Engineer: An arginine sits one helical turn from a glutamate at this site on the Bacillus enamine deaminase RidA. What does such a surface want from an antibody Fv?

The target is: MQKKFINPENMPATFGYSHIVEVNNAKRTIYISGQVAINTDGHIVGIGDLATQTRQVFENIKIALKTSELNFNDVVKLTFFLTDISQMAIVRDIRDQYINTNNPPASSALEVNKLIHDELLIEIEAIAVAN

The starting Fv is: VH: EVQLVQSGAEVKKPGSSVKVSCKASGYTFLKFRIHWVRQAPGQGLEWIGEIEPKYGVANYNQKFKDRATLTVDKSTSTAYMELSSLRSEDTAVYYCARVDDDQPNDDAFGIWGQGTLVTVSS VL: DIQMTQSPSSVSASVGDRVTITCKASQGIYIWLAWYQQKPGKSPKLLIYAVGNLQSGVPSRFSDSGSGTDFTLTISSLQPEDFATYFCQQTFPHPFTFGGGTKVEIK

Here is the predicted structure of the unmutated complex.
């Protein structure tokens, strides 16, 4: 398997993501359902606190990755759903503690009116690949 | 060169507290969690907890939750482990540690401090 | 908490011998295991992580295998600098736990 992280010179500058992640000959592709700030006991954590919620979301993704014998170096795509996109800088700070910032995944980030529960501020889904 | 340099050996009485420092250099301190691990004489290793330095969020082994406090000083790139209500069983070498750069979030520790001997005796 | 059980507790061996150390987890931990070497008065040194990933600067005579609950560290040809205590650590989930250690001694 080969992964290439590509930012062409004739595309806009990026902010902690890659424009293109090219994957050749992957043996496994892992789709991780969108994660929200619900802990293993089924409780919403960090009500009103985006940083705490974002950490819980990344910890849930970490559990999914480790269950598949993968880590954040294997993530090729992240999609961020926020209820307030003006706060994306907080999300980037926490993201950068989990991902490989030298070879970051491709990313989309968007504002939505509401997630599955009123108290949820962020949802993140992920795609990972492995040999 | 990535380094974790710990404070010197301490002798404490039962019931007191100890605060061990771990000064980081050679890397961006706020990017990596600091883990704390201890080793009683002639015994194995025991994970105490970890701290995320940017937001100061700690996660503890339940065994130590009521007595251990992990903190950081961002301005000096220094992590601290405080253990209260010391007992003779707390006599150990205390290590700070972090993961290596090429294995983020795998929680295997490639970088260790030199260790701090804490002796608890009456 | 996941208990990590190492065996043997000690082994006597000669330079050039093949040494095998086992580590058993009380629950499945997939591949999330690390091996450390520790010499007296020194900090642990990471040898291998996530089964099969040799740490930079560690000699190729060190290898490991296993998944789930049963893991093995192998030193293919023991060298004088390999006389030390060896520990396993599970790295998923919290709290991280270590095996009791295996002391490798010169025969």
């Amino acid at each position: 398997m080969q992964k290439k992280f590509i930012n062409p010179e004739n595309m806009p500058a990026t902010f902690g993501y890659s424009h293109i992640v090219e994957v050749n000959n992957a043996k496994r592709t892992i789709y991780i359902s969108g994660q929200v700030a619900i802990n293993t006991d089924g409780h919403i954590v960090g009500i009103g606190d985006l940083a705490t919620q974002t950490r819980q979301v990344f910890e849930n993704i970490k559990i999914a990755l480790k269950t598949s014998e993968l880590n954040f170096n294997d993530v090729v795509k992240l999609t961020f759903f926020l209820t307030d996109i003006s706060q994306m800088a907080i999300v980037r700070d926490i993201r950068d503690q989990y991902i490989n910032t030298n070879n970051p995944p491709a990313s989309s980030a968007l504002e939505v009116n509401k997630l599955i529960h009123d108290e949820l501020l962020i949802e993140i889904e992920a795609i990972a690949v492995a040999n | 060169e990535v380094q974790l340099v710990q404070s010197g050996a301490e002798v404490k009485k039962p019931g007191s507290s100890v605060k061990v420092s771990c000064k980081a250099s050679g890397y961006t301190f706020l990017k990596f969690r600091i883990h704390w691990v201890r080793q009683a004489p002639g015994q194995g290793l025991e994970w105490i907890g970890e701290i995320e330095p940017k937001y100061g969020v700690a996660n503890y082994n339940q065994k130590f939750k009521d007595r251990a406090t992990l903190t950081v000083d961002k301005s000096t790139s220094t992590a601290y482990m405080e253990l209260s209500s010391l007992r003779s069983e707390d006599t150990a070498v205390y290590y700070c540690a972090r993961v290596d750069d090429d294995q983020p979030n795998d929680d295997a520790f490639g970088i260790w401090g030199q260790g701090t001997l804490v002796t608890v005796s009456s | 908490d996941i208990q990590m059980t190492q065996s043997p507790s000690s082994v006597s061996a000669s330079v050039g011998d093949r040494v095998t150390i086992t580590c058993k987890a009380s629950q499945g931990i997939y591949i999330w295991l690390a091996w450390y070497q520790q010499k007296p008065g020194k900090s642990p040194k990471l040898l291998i992580y996530a089964v099969g990933n040799l740490q930079s600067g560690v000699p190729s005579r060190f290898s490991d295998s296993g998944s789930g609950t049963d893991f093995t560290l192998t030193i293919s040809s023991l060298q004088p600098e390999d006389f030390a205590t060896y520990f396993c650590q599970q790295t998923f989930p919290h709290p991280f736990t270590f095996g009791g250690g295996t002391k490798v001694e010169i025969k």

Analyst: The structures and binding effects are all computed, and would need experiments to confirm them. Numbering is sequential along each chain. Binder residues are marked heavy or light; the rest, including that R55 and E59 pair, are the target's.

Engineer: Take heavy A58T with heavy D102S. The alanine has no stable contact, and the aspartate only grazes N73.

Analyst: Predicted binding is improved, and this design becomes the parent. Neither new residue holds the target steadily, and heavy K31 loses its hydrogen bond to T101, so the contacts don't explain the gain.

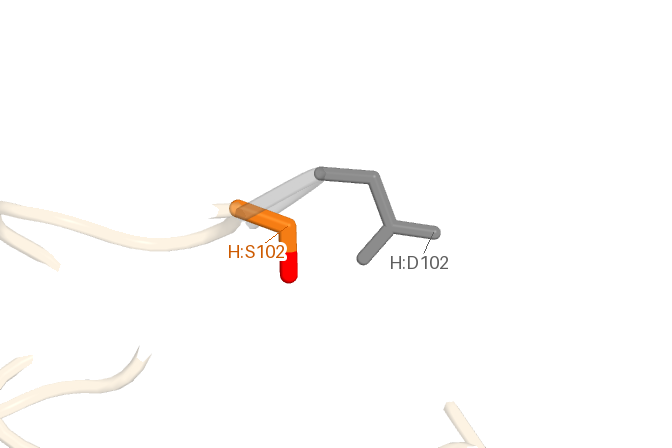
Heavy D102S, old side chain gray and new orange, with no target residue (blue in other close-ups) near enough to draw. Here and below, any dashes link polar atoms that lie close in one sampled model; a bond that most other predictions lack is treated as absent in the text.

Engineer: What about heavy D106E and heavy D107Y, in CDR-H3? The first aspartate brushes K66 and N71; the second forms a salt bridge with K62.

Analyst: That is a predicted loss, so the parent stays. The glutamate pairs with K66, while the tyrosine hydrogen-bonds to E59 and rests against K62. Giving up the K62 salt bridge may outweigh those additions, though neither edit is isolated.

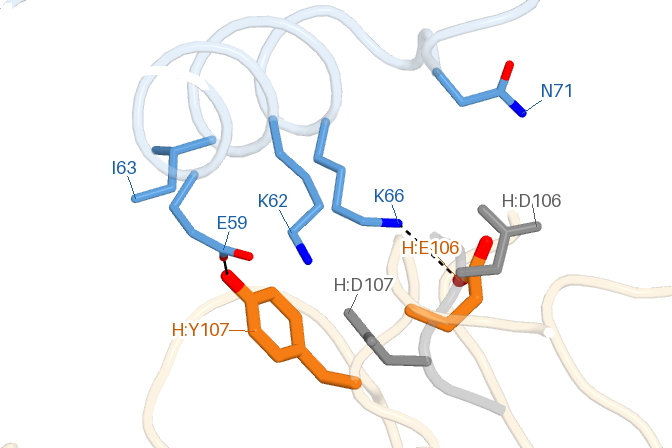
Heavy D106E and D107Y with target E59, K62, I63, K66 and N71.

Engineer: And heavy D106S with light F92V? The aspartate has those faint contacts, and the phenylalanine lies against I63 and K66.

Analyst: Predicted binding is reduced, and neither is kept. The serine skims K66. The valine retains K66 but misses I63, and light Y30 leaves T67, although the light T91 backbone gains a hydrogen bond to K66. Thinner packing on this helix is a plausible cause.

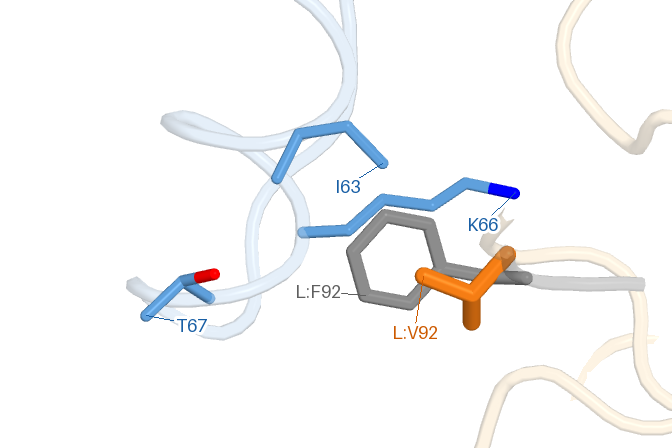
Light F92V with target I63, K66 and T67.

Engineer: Light Y30, in CDR-L1, covers T67 and E69. How does light Y30T fare?

Analyst: It gives a predicted loss, so tyrosine stays. Threonine reaches only E69. New heavy-chain contacts with Y98, N73 and K66 don't compensate, suggesting that the ring's reach to T67 is useful.

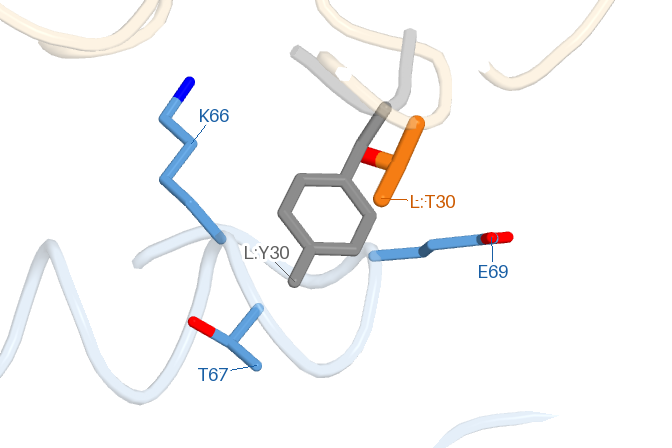
Light Y30T with target K66, T67 and E69.

Engineer: Consider heavy G56S and light H94F. The glycine has no lasting contact, and the histidine just reaches R55 and E59.

Analyst: The pair brings a predicted gain, and both edits enter the parent. The serine stays off the target, the phenylalanine settles against E59, and the light T91 backbone hydrogen-bonds to K66. Better CDR-L3 packing may be responsible, but the serine could also contribute.

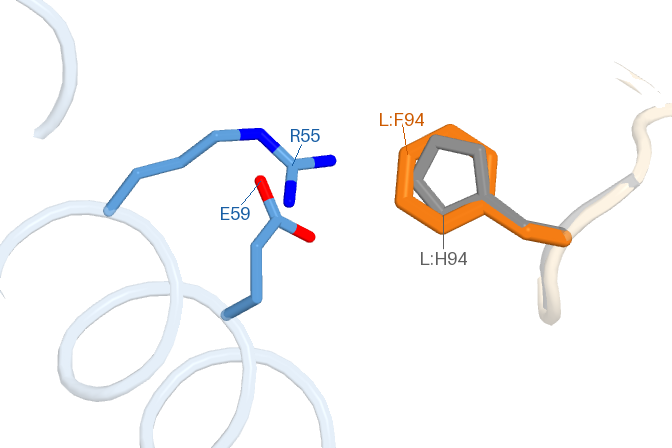
Light H94F with target R55 and E59.

Engineer: Heavy E50, in CDR-H2, forms a salt bridge with R55 but sits near the similarly charged E59. What does heavy E50N do?

Analyst: Predicted binding is greatly reduced, and the parent stands. Asparagine still hydrogen-bonds to R55, while heavy E52 loses contact with I94. A neutral hydrogen bond seems a poor substitute for the charge pair, even with the repulsion removed.

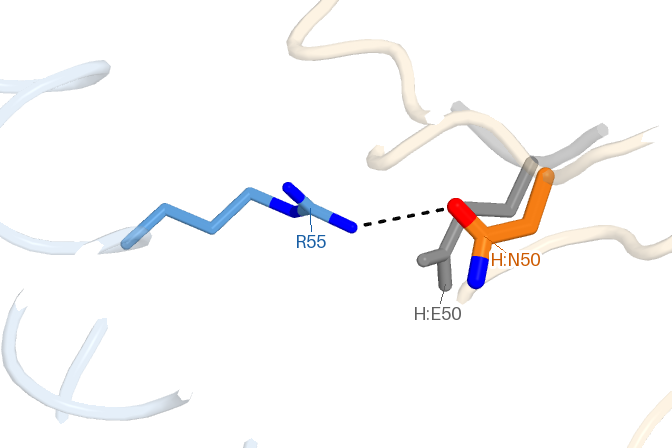
Heavy E50N with target R55.

Engineer: How about heavy Y55I with heavy V57I? The tyrosine contacts A51, I90, D93 and I94 and hydrogen-bonds to D93. The valine touches A51, T52 and R55.

Analyst: A predicted loss follows, and both are set aside. Heavy I55 keeps only A51, and heavy I57 only R55. Heavy N105 gains contacts, but heavy E52 and heavy N59 lose some packing. The isoleucines probably fit these helices less well than the ring and smaller valine.

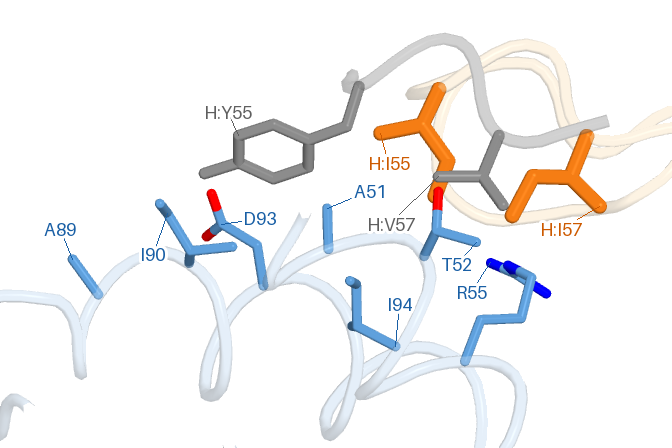
Heavy Y55I and V57I with target A51, T52, R55, I90, D93 and I94.

Engineer: Back to the glutamate paired with R55: what happens with heavy E50S?

Analyst: The predicted loss is large, so glutamate remains. Serine makes no stable contact, and a new salt bridge from heavy E52 to R55 doesn't rescue the design. Both neutral replacements point to a need for negative charge at heavy position 50 itself.

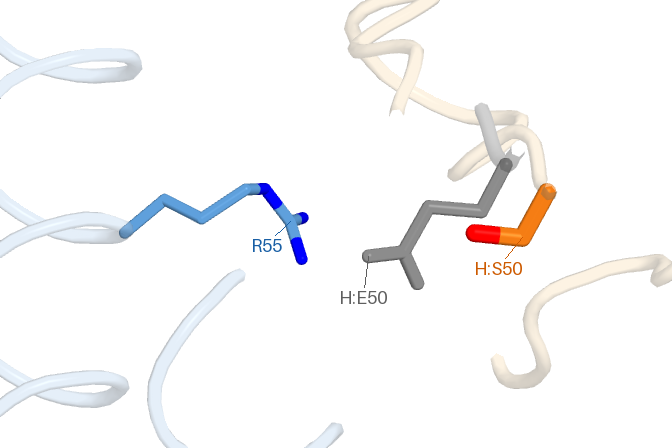
Heavy E50S with target R55.

Engineer: Take heavy N105G with light F94K. The asparagine leans on F72 and hydrogen-bonds to the Y98 backbone; the phenylalanine rests on E59.

Analyst: Predicted binding is reduced, and neither carries forward. Glycine only grazes K62, F72 and Y98. Lysine forms a salt bridge with E59 but approaches the positive R55 and K62. Lost contacts, repulsion or both could be the cost.

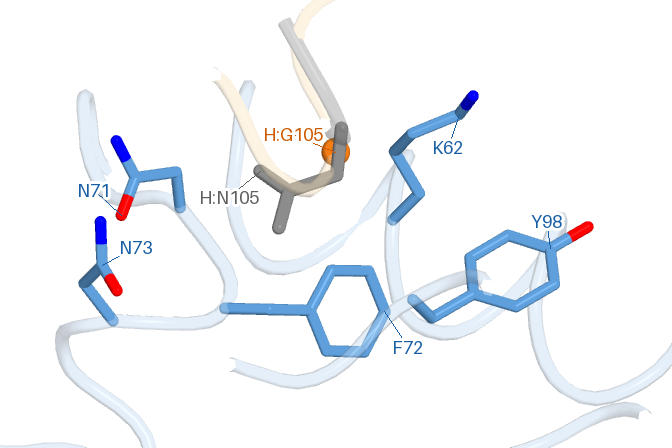
Heavy N105G with target K62, N71, F72, N73 and Y98.

Engineer: Heavy A108 makes no consistent target contact. What about heavy A108G?

Analyst: Predicted binding is essentially unchanged, and the parent keeps alanine. Glycine is no more engaged, and heavy N105 leaves F72. The K62 salt bridge passes from heavy D107 to heavy D106, which also nears E59, so the loop may simply trade comparable arrangements.

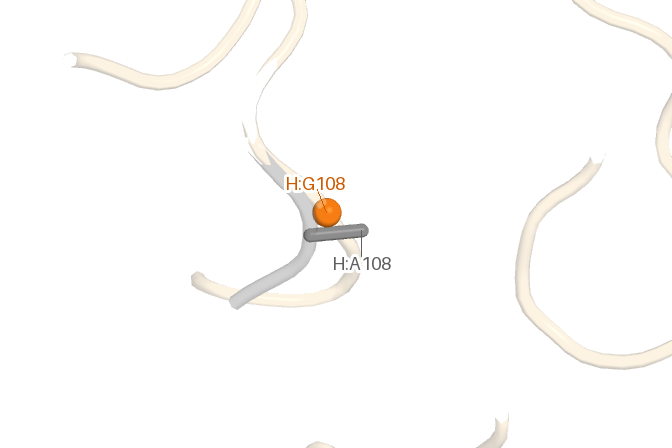
Heavy A108G, with no target residue near enough to draw.

Engineer: And heavy N105D with light F92D? The asparagine holds F72 and the Y98 backbone, and the phenylalanine covers I63 and K66.

Analyst: Together they cause a large predicted loss and are dropped. Heavy D105 scarcely meets K62 and N71, and light D92 only brushes K66. Heavy R33 also loses its bonds to E59 and Y98. Carboxylates are costly to strip of water, and these apparently find no firm partners despite the nearby lysines.

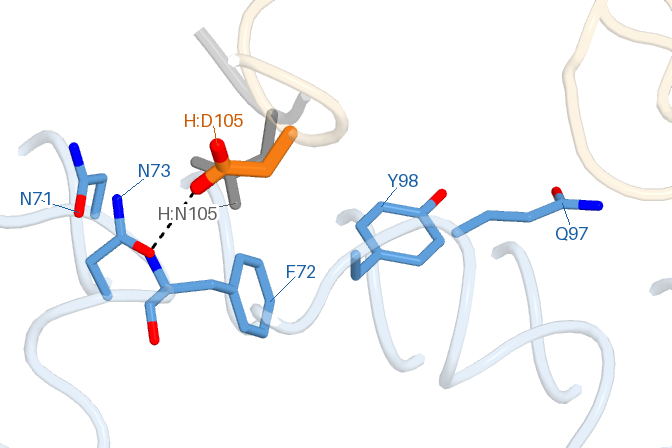
Heavy N105D with target N71, F72, N73, Q97 and Y98.

Engineer: Light W32 lies across K66, E69 and L70 and hydrogen-bonds to the K66 backbone. How does light W32R compare?

Analyst: Predicted binding is sharply reduced, so tryptophan stays. The modelled complex is too uncertain to assign new contacts. Arginine may be unable to replace the broad ring surface.

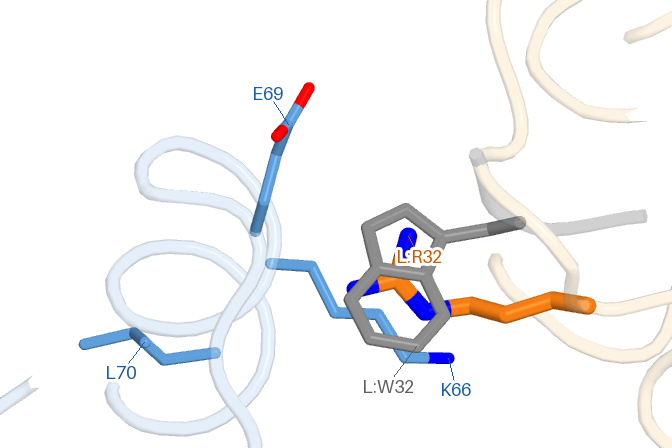
Light W32R with target K66, E69 and L70.

Engineer: What of heavy K31H, in CDR-H1? The lysine makes only glancing contact with Q97.

Analyst: It produces a large predicted loss and isn't kept. Histidine touches Q97 just as lightly. Elsewhere, the heavy L30 backbone loses its hydrogen bond to Q97, heavy E52 leaves I94 and light Y30 leaves T67, while light F92 gains K62. The interface may shift, but local contacts don't explain so big an effect.

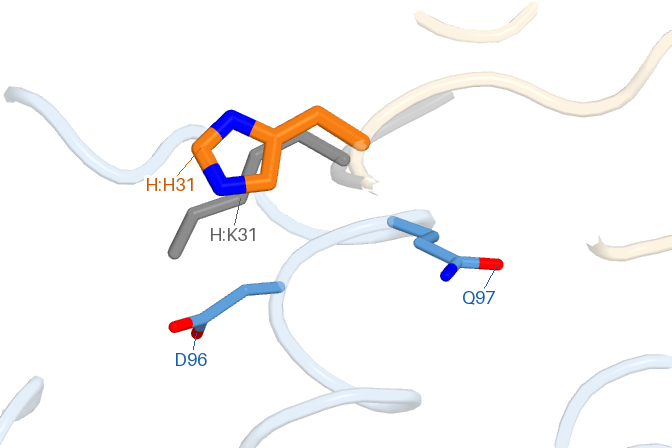
Heavy K31H with target D96 and Q97.

Engineer: Consider heavy Y55F with light F92W. The tyrosine spans A51, I90, D93 and I94, with a hydrogen bond to D93; the phenylalanine meets I63 and K66.

Analyst: The result is a predicted loss, leaving the parent in place. Heavy F55 preserves the packing without the hydrogen bond. Light W92 adds K62, but light Y30 leaves T67, and light W32 and heavy L30 lose their hydrogen bonds. The missing hydroxyl or crowding by the larger ring could be responsible.

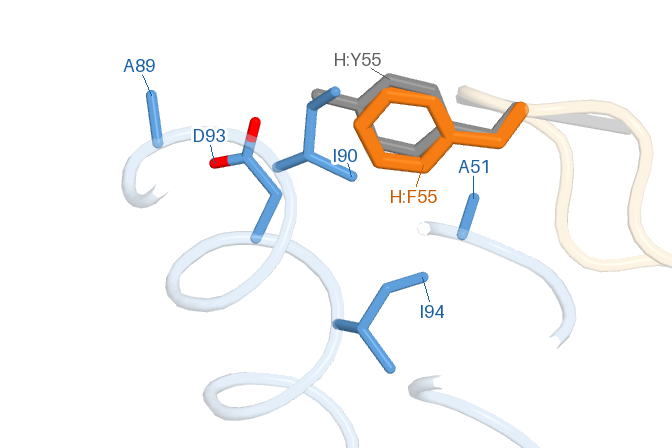
Heavy Y55F with target A51, A89, I90, D93 and I94.

Engineer: Heavy R33 forms a salt bridge with E59, both touches and hydrogen-bonds to Y98, and lies near R55 and K62. What does heavy R33A do?

Analyst: Predicted binding is improved, making this the parent. Alanine merely brushes R55. Heavy E52 now lies against R55 as heavy N59 leaves it, and heavy Q103 hydrogen-bonds to N71 and N73. Relieving repulsion from R55 and K62 probably outweighs the arginine's lost bonds.

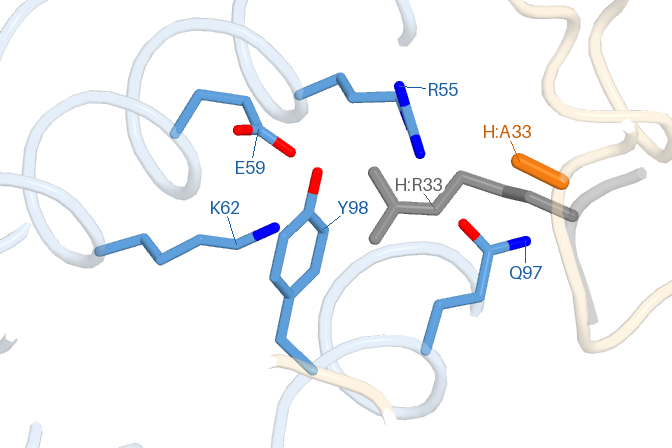
Heavy R33A with target R55, E59, K62, Q97 and Y98.

Engineer: Which design ranks highest overall?

Analyst: That one, with a large predicted gain over the start. It carries heavy R33A, G56S, A58T and D102S, plus light H94F.

Its sequence is: VH: EVQLVQSGAEVKKPGSSVKVSCKASGYTFLKFAIHWVRQAPGQGLEWIGEIEPKYSVTNYNQKFKDRATLTVDKSTSTAYMELSSLRSEDTAVYYCARVDDSQPNDDAFGIWGQGTLVTVSS VL: DIQMTQSPSSVSASVGDRVTITCKASQGIYIWLAWYQQKPGKSPKLLIYAVGNLQSGVPSRFSDSGSGTDFTLTISSLQPEDFATYFCQQTFPFPFTFGGGTKVEIK

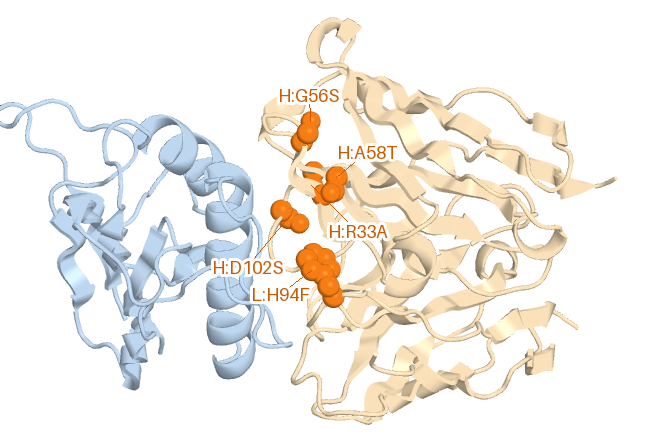
The whole final complex, target pale blue and binder pale orange, with side chains that differ from the start as orange spheres.

Engineer: So what does this target want from a binder?

Analyst: The predictions favor acids facing its positive residues, flanked by aromatic rings. Single edits support heavy E50 against R55, light Y30 over T67 and E69, and light W32 across K66, E69 and L70. They also favor alanine over arginine at heavy 33 and, for unclear reasons, lysine over histidine at heavy 31.

Paired edits give less direct support for heavy Y55 with its hydroxyl on D93, heavy N105 at the Y98 backbone, heavy D107 beside K62, and phenylalanines at light 92 and 94.

They argue against neutralizing heavy E50, shrinking the contacting rings, or placing positive charge near R55 and K62, even when it earns a salt bridge with E59.